Designing a nanobody against a stress-response A/B barrel protein

A histidine on one of the target's helices is the most distinctive residue of this site, with a ring that can donate or accept hydrogen bonds and offers a flat face for packing. The target is a stress-response A/B barrel domain-containing protein from Actinomycetes, and the binder is a nanobody. All structures and binding outcomes here come from computational prediction, and none has been measured.

Target sequence: MITHTMLVSFADPIPDEELERFVSDIENAMADTGVVRRFHAQRHIAVDGEQAIPAFIATAVLQFEVSSEADLATLFAAPGASPVIHTWQARRPYRVAWVNHETSA

Starting nanobody: QVQLQESGGGLVQPGGSLRLSCAASGFTISDYEMSWVRQAPGEGREWVSSINVKSGRTYYADSVKGRFTIARDNVKNTLYLLMDSLKSDDTAVYYCARGDYYDGEILSWGQGTQVTVSS

Predicted structure:
Amino acid sequence: MITHTMLVSFADPIPDEELERFVSDIENAMADTGVVRRFHAQRHIAVDGEQAIPAFIATAVLQFEVSSEADLATLFAAPGASPVIHTWQARRPYRVAWVNHETSA
Amino acid sequence: QVQLQESGGGLVQPGGSLRLSCAASGFTISDYEMSWVRQAPGEGREWVSSINVKSGRTYYADSVKGRFTIARDNVKNTLYLLMDSLKSDDTAVYYCARGDYYDGEILSWGQGTQVTVSS
């Protein structure tokens, strides 16, 4: 079992309802591939003064569990993802860091 | 220096056509995910169209499918948006955007060109 983990960081504060819509749109685009076994998403918990830290501080983490490296390649080629990504990047710019790793028990 | 210069906007009647151009300098457009994004007064930015960095596959927002065509000329280092069957809802400033092909992050913008569709 392999997990694709993506950390997303919005350039400007995003309302809770918009963040939920973003997460749902990404989940749906990836689920349409048929290879996603489990999906998890969690919101960042802020720490006082963190804005002064010169680091990538994510707004949310999204995780997609897939069964194999072949399924991982299918996830990355998701045909419905591009319009979702472009729509959100124009509306609310964000950055991504991601890693593919073995799924923890 | 990276620069994007849009041109070709103007006033047009409903049903009319325009061709927008975006001259790029300081980078090669075929190395980036190039997009058109528009913004009407008082509205948020709306993605219009993109062309994939290597494959050349094109993508369109539902609101413009069948009416707009994105194209690039790698020799002239220029991005185009061919707009047909224009409607009043297409009135906006149109921006050329250079994006990262991994996550679509917009790395640079042009200054925009005004398109006004009025009867």

Numbering is sequential along each chain, with no antibody scheme. At the start, the binder's Glu33 in CDR1 and Ser50 in CDR2 hydrogen bond to that histidine, His86. Along the same target helix, the binder's Trp47 lies against Pro83 and His86, its Tyr59 covers Ser82 and Pro83, and its Val37 and Arg45 meet Ala90. CDR3 reaches target Gln89 and the strand carrying Arg95 and Val96. Each mutant is made from, and compared with, the best design so far, the incumbent.

The first mutant, K54I with D103T, is predicted to impair binding. Position 54 in CDR2 has no stable contact as either lysine or isoleucine. In CDR3, Asp103 hydrogen bonds to the backbone of target Val96 and, through its own backbone, to Gln89. Threonine still rests on Val96 but gives up those bonds, which may explain the loss, although the mutations are not separated here.

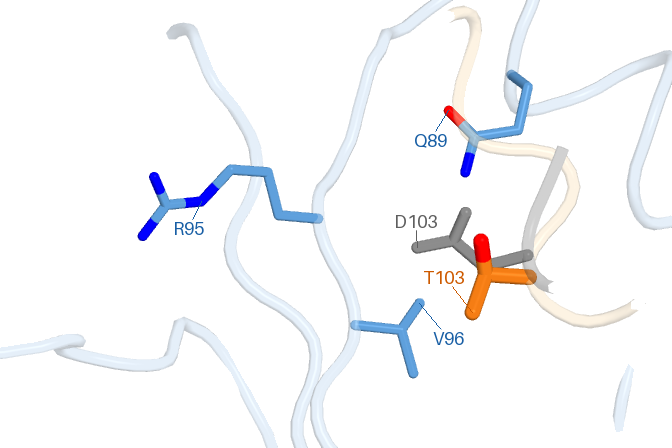
D103T is shown with the old side chain in gray, the new one in orange, and target Gln89, Arg95 and Val96 in blue. These views use one predicted model apiece and draw its polar contacts as dashes; only those that persist from model to model count as bonds in the text.

Combining S50M with E105D gives a large predicted loss. Ser50 bonds to target His86 and Glu105, in CDR3, leans on target Arg95, whereas the mutant cannot be placed reliably on the target. Methionine adds bulk and removes a hydroxyl, and aspartate shortens the acid's reach, so either could be responsible.

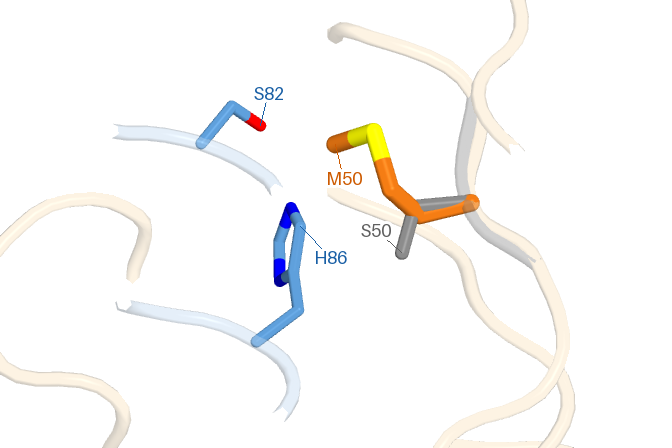
S50M appears beside target Ser82 and His86, with the mutant laid onto the earlier design's pose.

S50N alone is predicted to be neutral, and serine stays. Asparagine remains against target His86 but hydrogen bonds to Ser82 instead, while the binder's Tyr102 picks up target Trp98. One compact polar side chain seems able to stand in for another here.

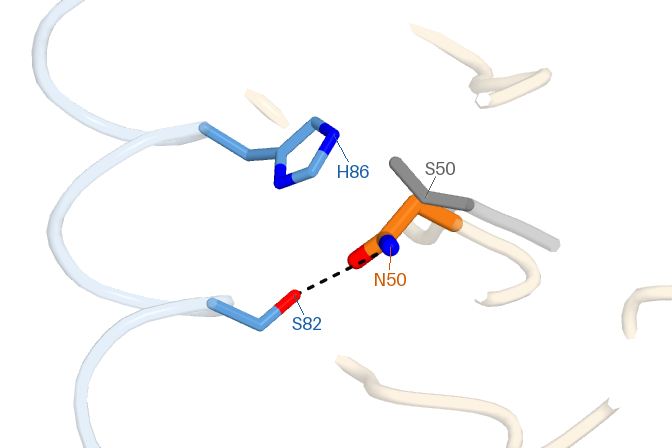
S50N is shown with target Ser82 and His86.

I29V, in CDR1, is expected to leave affinity about the same and is not adopted. Valine is one carbon smaller than isoleucine, and neither engages the target consistently.

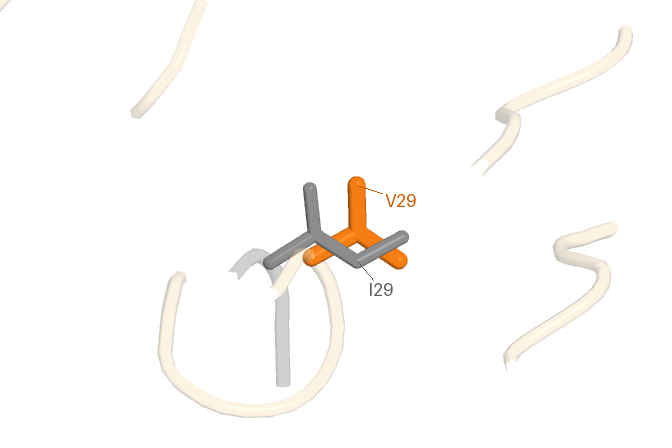
I29V is shown with no target residue close enough to draw.

E33Q together with G104P is predicted to be strongly deleterious. In the incumbent, Glu33 bonds to target His86 and Gly104, in CDR3, grazes target Ile85 and Gln89. The mutant has no dependable binding mode to compare with this. Removing the charge beside the histidine could matter, as could forcing a rigid proline into a flexible stretch of loop.

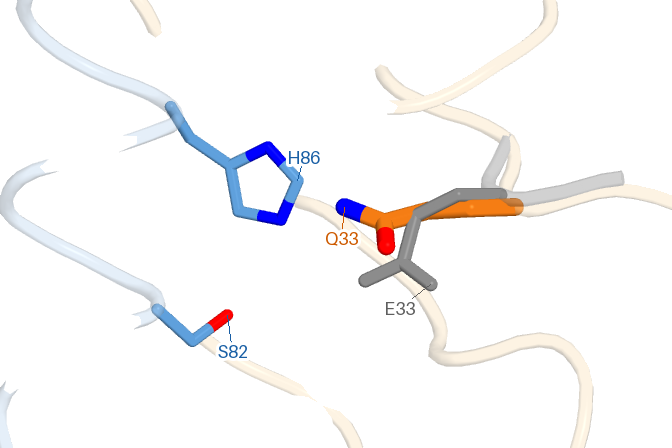
E33Q is shown near target Ser82 and His86, superimposed on the earlier design's pose.

S50Q is predicted to diminish binding sharply. The serine's bond to target His86 gives way to a complex too uncertain to interpret, and this time a single mutation is responsible. Glutamine is only a methylene longer than the tolerated asparagine, which suggests that room beside the histidine is tight.

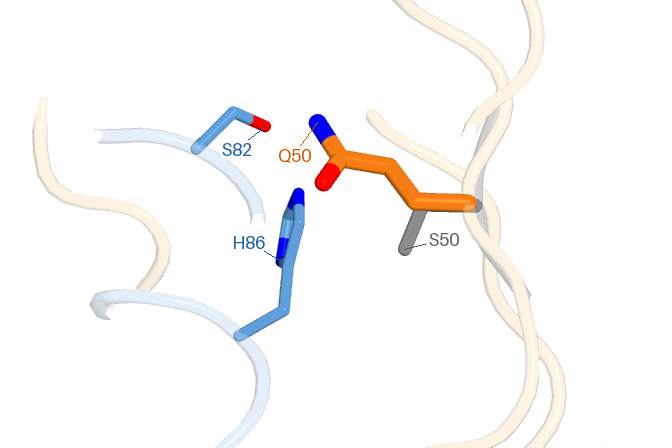
S50Q is laid onto the earlier design's pose beside target Ser82 and His86.

Y59N with G104S brings a large predicted loss. The ring of Tyr59, in CDR2, covers target Ser82 and Pro83, and Gly104 only skims the helix, but the mutant finds no convincing placement. Asparagine cannot supply a broad face against proline, and serine restricts the backbone more than glycine does, so both are suspects.

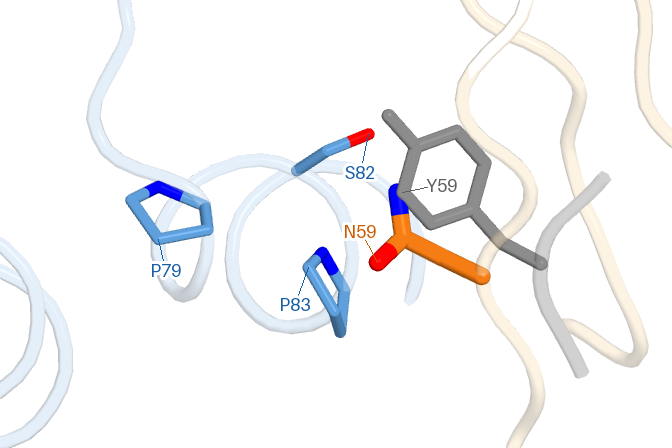
Y59N is shown with target Pro79, Ser82 and Pro83.

Pairing G104S with E105K is expected to reduce affinity greatly. The orientation on the target becomes uncertain, so no new contacts can be read. Lysine puts a positive charge where Glu105 lies against target Arg95, making repulsion plausible. However, G104S is shared with the previous mutant and could contribute to both losses.

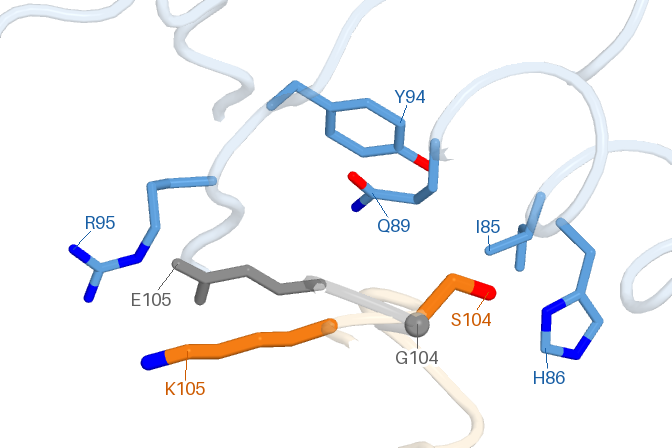
G104S and E105K are shown with target Ile85, His86, Gln89, Tyr94 and Arg95.

E33D with G99N is predicted to improve binding, and this mutant becomes the incumbent. The shorter Asp33 still touches target His86 but no longer hydrogen bonds to it. In CDR3, Asn99 now sits against that histidine, where glycine had no lasting contact. The pair may fit around the ring better, though neither mutation can be credited alone.

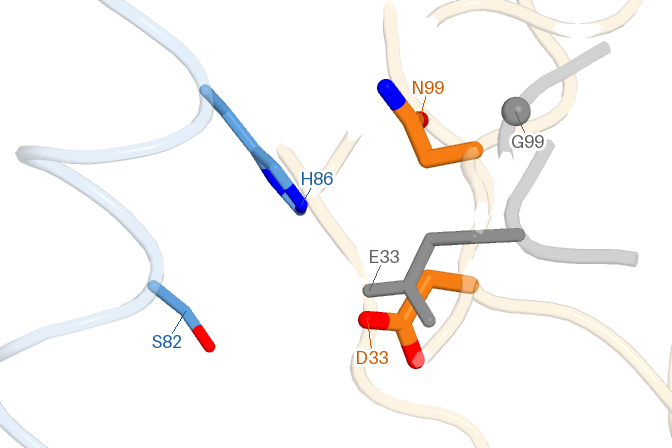
E33D and G99N are shown with target Ser82 and His86.

On this background, I29V with D103T gives a predicted gain, and both are carried forward. Val29 stays off the interface. Thr103 keeps the contact with target Val96 but lacks the backbone bond to Gln89 in this model, and the binder's Ile106 settles against target Ala90. D103T was earlier part of a loss, so context seems to matter. The aspartate being replaced here has already lost its bond to the Val96 backbone, perhaps making a threonine, whose methyl group suits valine, less costly.

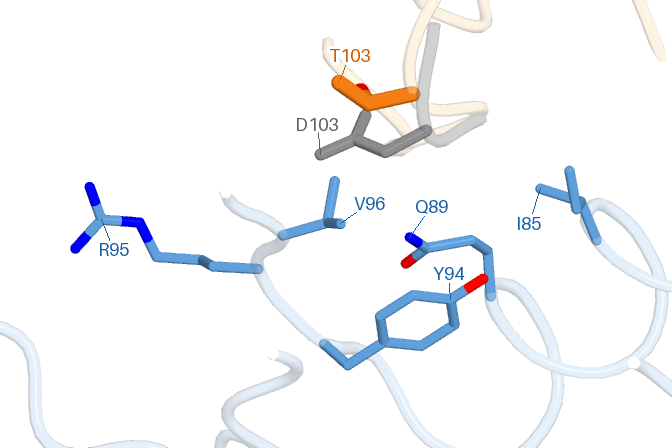
D103T is shown among target Ile85, Gln89, Tyr94, Arg95 and Val96.

T28S is predicted to be neutral, leaving the incumbent in place. It trims a methyl group from a CDR1 position that has no persistent contact with the target before or after.

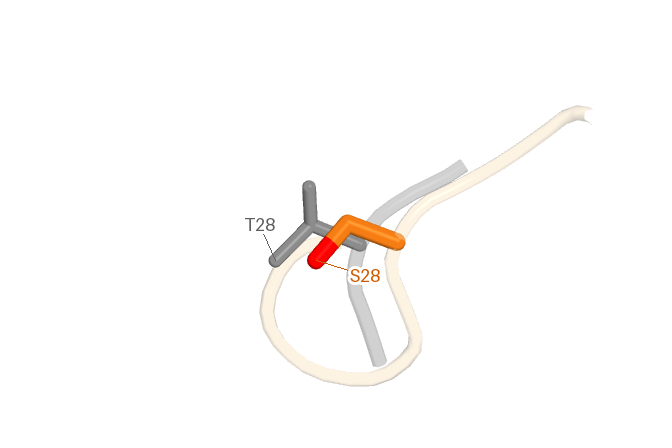
T28S is shown with no target residue within drawing range.

D100R, in CDR3, is predicted to boost binding and is kept. Neither aspartate nor arginine holds a contact with the target, so the effect appears indirect. The binder's Tyr102 now packs against and hydrogen bonds to target His4, and Tyr59 reaches target Pro79, while Ile106 leaves Ala90. Reversing the charge may reshape the loop or improve longer-range electrostatics, but the contacts do not establish how.

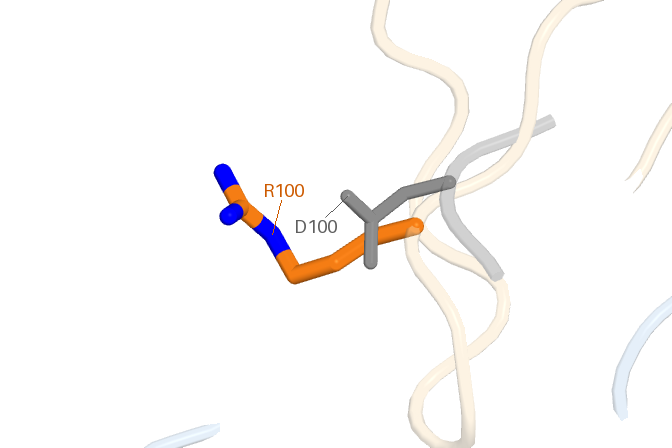
D100R is shown with no target residue near enough to include.

S50R is predicted to impair binding severely. Arginine keeps a hydrogen bond to target His86, lies against its ring and adds a bond to Ser82. Yet the binder's Trp47 loses target Thr87, and Tyr59 loses its bond to the backbone of target Pro79. A long side chain probably disturbs the seating of the helix, consistent with the glutamine and methionine mutants, and extra local bonding does not compensate.

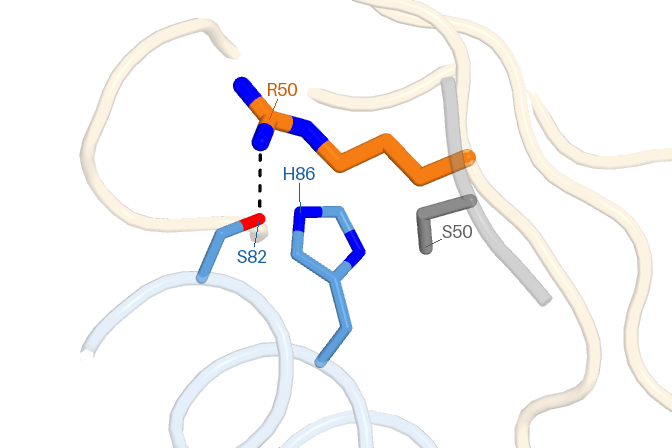
S50R is shown beside target Ser82 and His86.

With R57Y, in CDR2, predicted binding is essentially unchanged, and arginine stays. Arg57 rests on target Pro79 whereas tyrosine makes no stable contact, so this interaction appears dispensable.

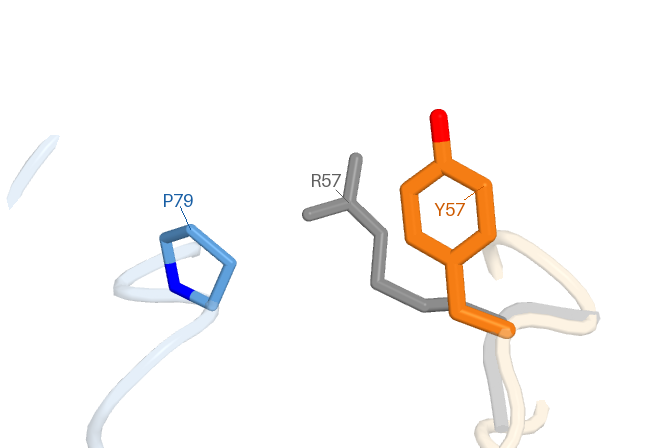
R57Y is shown with target Pro79.

Y101I with E105L produces a large predicted loss. Tyr101, in CDR3, only brushes target Phe76 and Ala77, and isoleucine loses even that. Glu105 lies along target Arg95 and bonds to the Val96 backbone, whereas leucine merely grazes Gln89 and Tyr94. Elsewhere, Ser50 gains packing with target His86, but Tyr59 lets go of target Pro79 and Tyr102 loses its bond to target His4. Removing an acid suited to the strand and its arginine is an attractive explanation, though Y101I may share the blame.

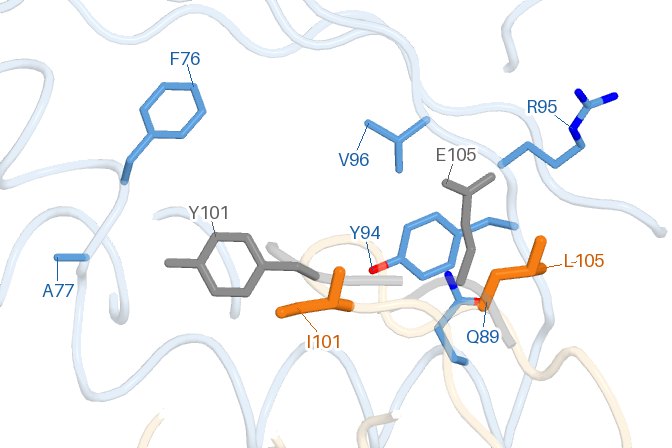
E105L and Y101I are shown with target Phe76, Ala77, Gln89, Tyr94, Arg95 and Val96.

G104K is expected to reduce affinity. Lysine lies against target Ser82, Ile85 and His86, where glycine hardly meets the helix, and Ser50 gains packing with His86. In exchange, the binder's Trp47 loses Thr87, and Tyr59 and Glu105 lose their bonds to the target backbone. Filling this space seems to dislodge more useful interactions.

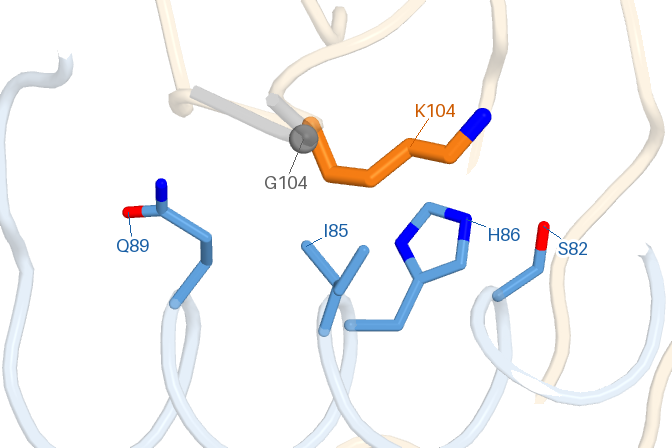
G104K is shown with target Ser82, Ile85, His86 and Gln89.

N99E with the reversion T103D is predicted to be highly deleterious. In the incumbent, Asn99 touches target His86, while Thr103 rests on Val96 and now shows the backbone bond to Gln89. The mutant yields no trustworthy arrangement. Since earlier incumbents accommodate Asp103, the longer, charged Glu99 is a natural suspect, but adding both acids to one loop could also be the trouble.

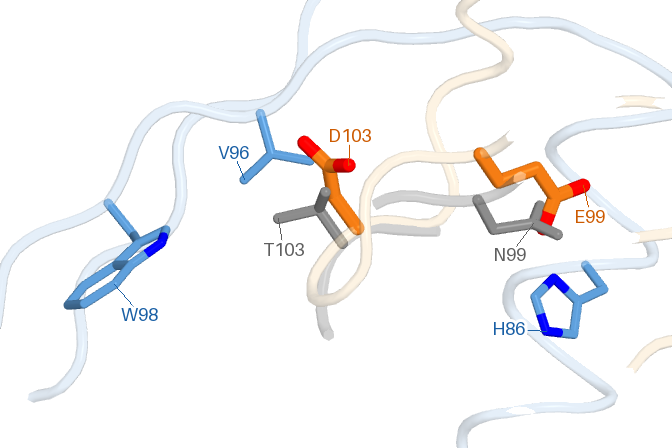
T103D and N99E are shown with target His86, Val96 and Trp98.

K54I alone is predicted to be neutral and is not retained. Position 54 remains without a stable contact, although the binder's Tyr101 gains a hydrogen bond to the backbone of target Phe76. This points toward D103T as the source of the first mutant's loss, with the caution that the backgrounds differ.

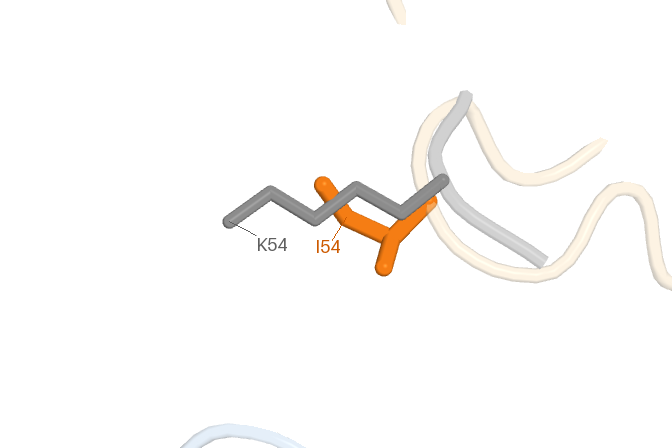
K54I is shown with no target residue close enough to appear.

The best design overall is therefore the incumbent established by D100R, carrying I29V, E33D, G99N, D100R and D103T. It is predicted to bind far better than the starting nanobody, and its interface is modelled with confidence.

Final nanobody: QVQLQESGGGLVQPGGSLRLSCAASGFTVSDYDMSWVRQAPGEGREWVSSINVKSGRTYYADSVKGRFTIARDNVKNTLYLLMDSLKSDDTAVYYCARNRYYTGEILSWGQGTQVTVSS

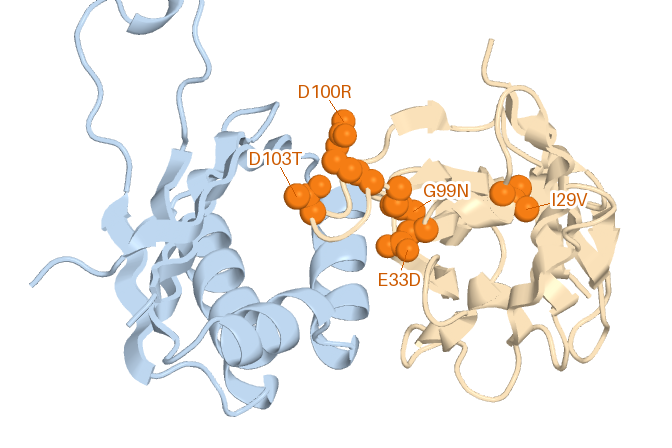
The whole final complex is shown with the target in pale blue, the binder in pale orange, and side chains that differ from the start as orange spheres.

The predictions favor a binder that surrounds target His86 with compact polar side chains: serine or asparagine at 50, and Asn99, which arrives together with Asp33. Aromatic faces cover the nearby helical surface, with Trp47 against target Pro83, His86 and Thr87, and Tyr59 against Pro79, Ser82 and Pro83. Framework Val37 and Arg45 hold target Ala90, and Tyr102 meets target His4, Met30 and Phe76, although these residues, like Trp47, are never varied. At the strand, the favored arrangement has Thr103 against target Val96, at least in the later background, and Glu105 beside Arg95, bonding to the Val96 backbone. Arginine is preferred over aspartate at 100 despite having no stable contact of its own.

The clearest things to avoid are long side chains at binder position 50 and lysine in place of Gly104, both of which can add local contacts while weakening predicted binding. On the less certain evidence of paired mutations, the predictions also disfavor serine or proline at 104, glutamine at 33, glutamate at 99, and replacing Tyr59, Tyr101 or Glu105.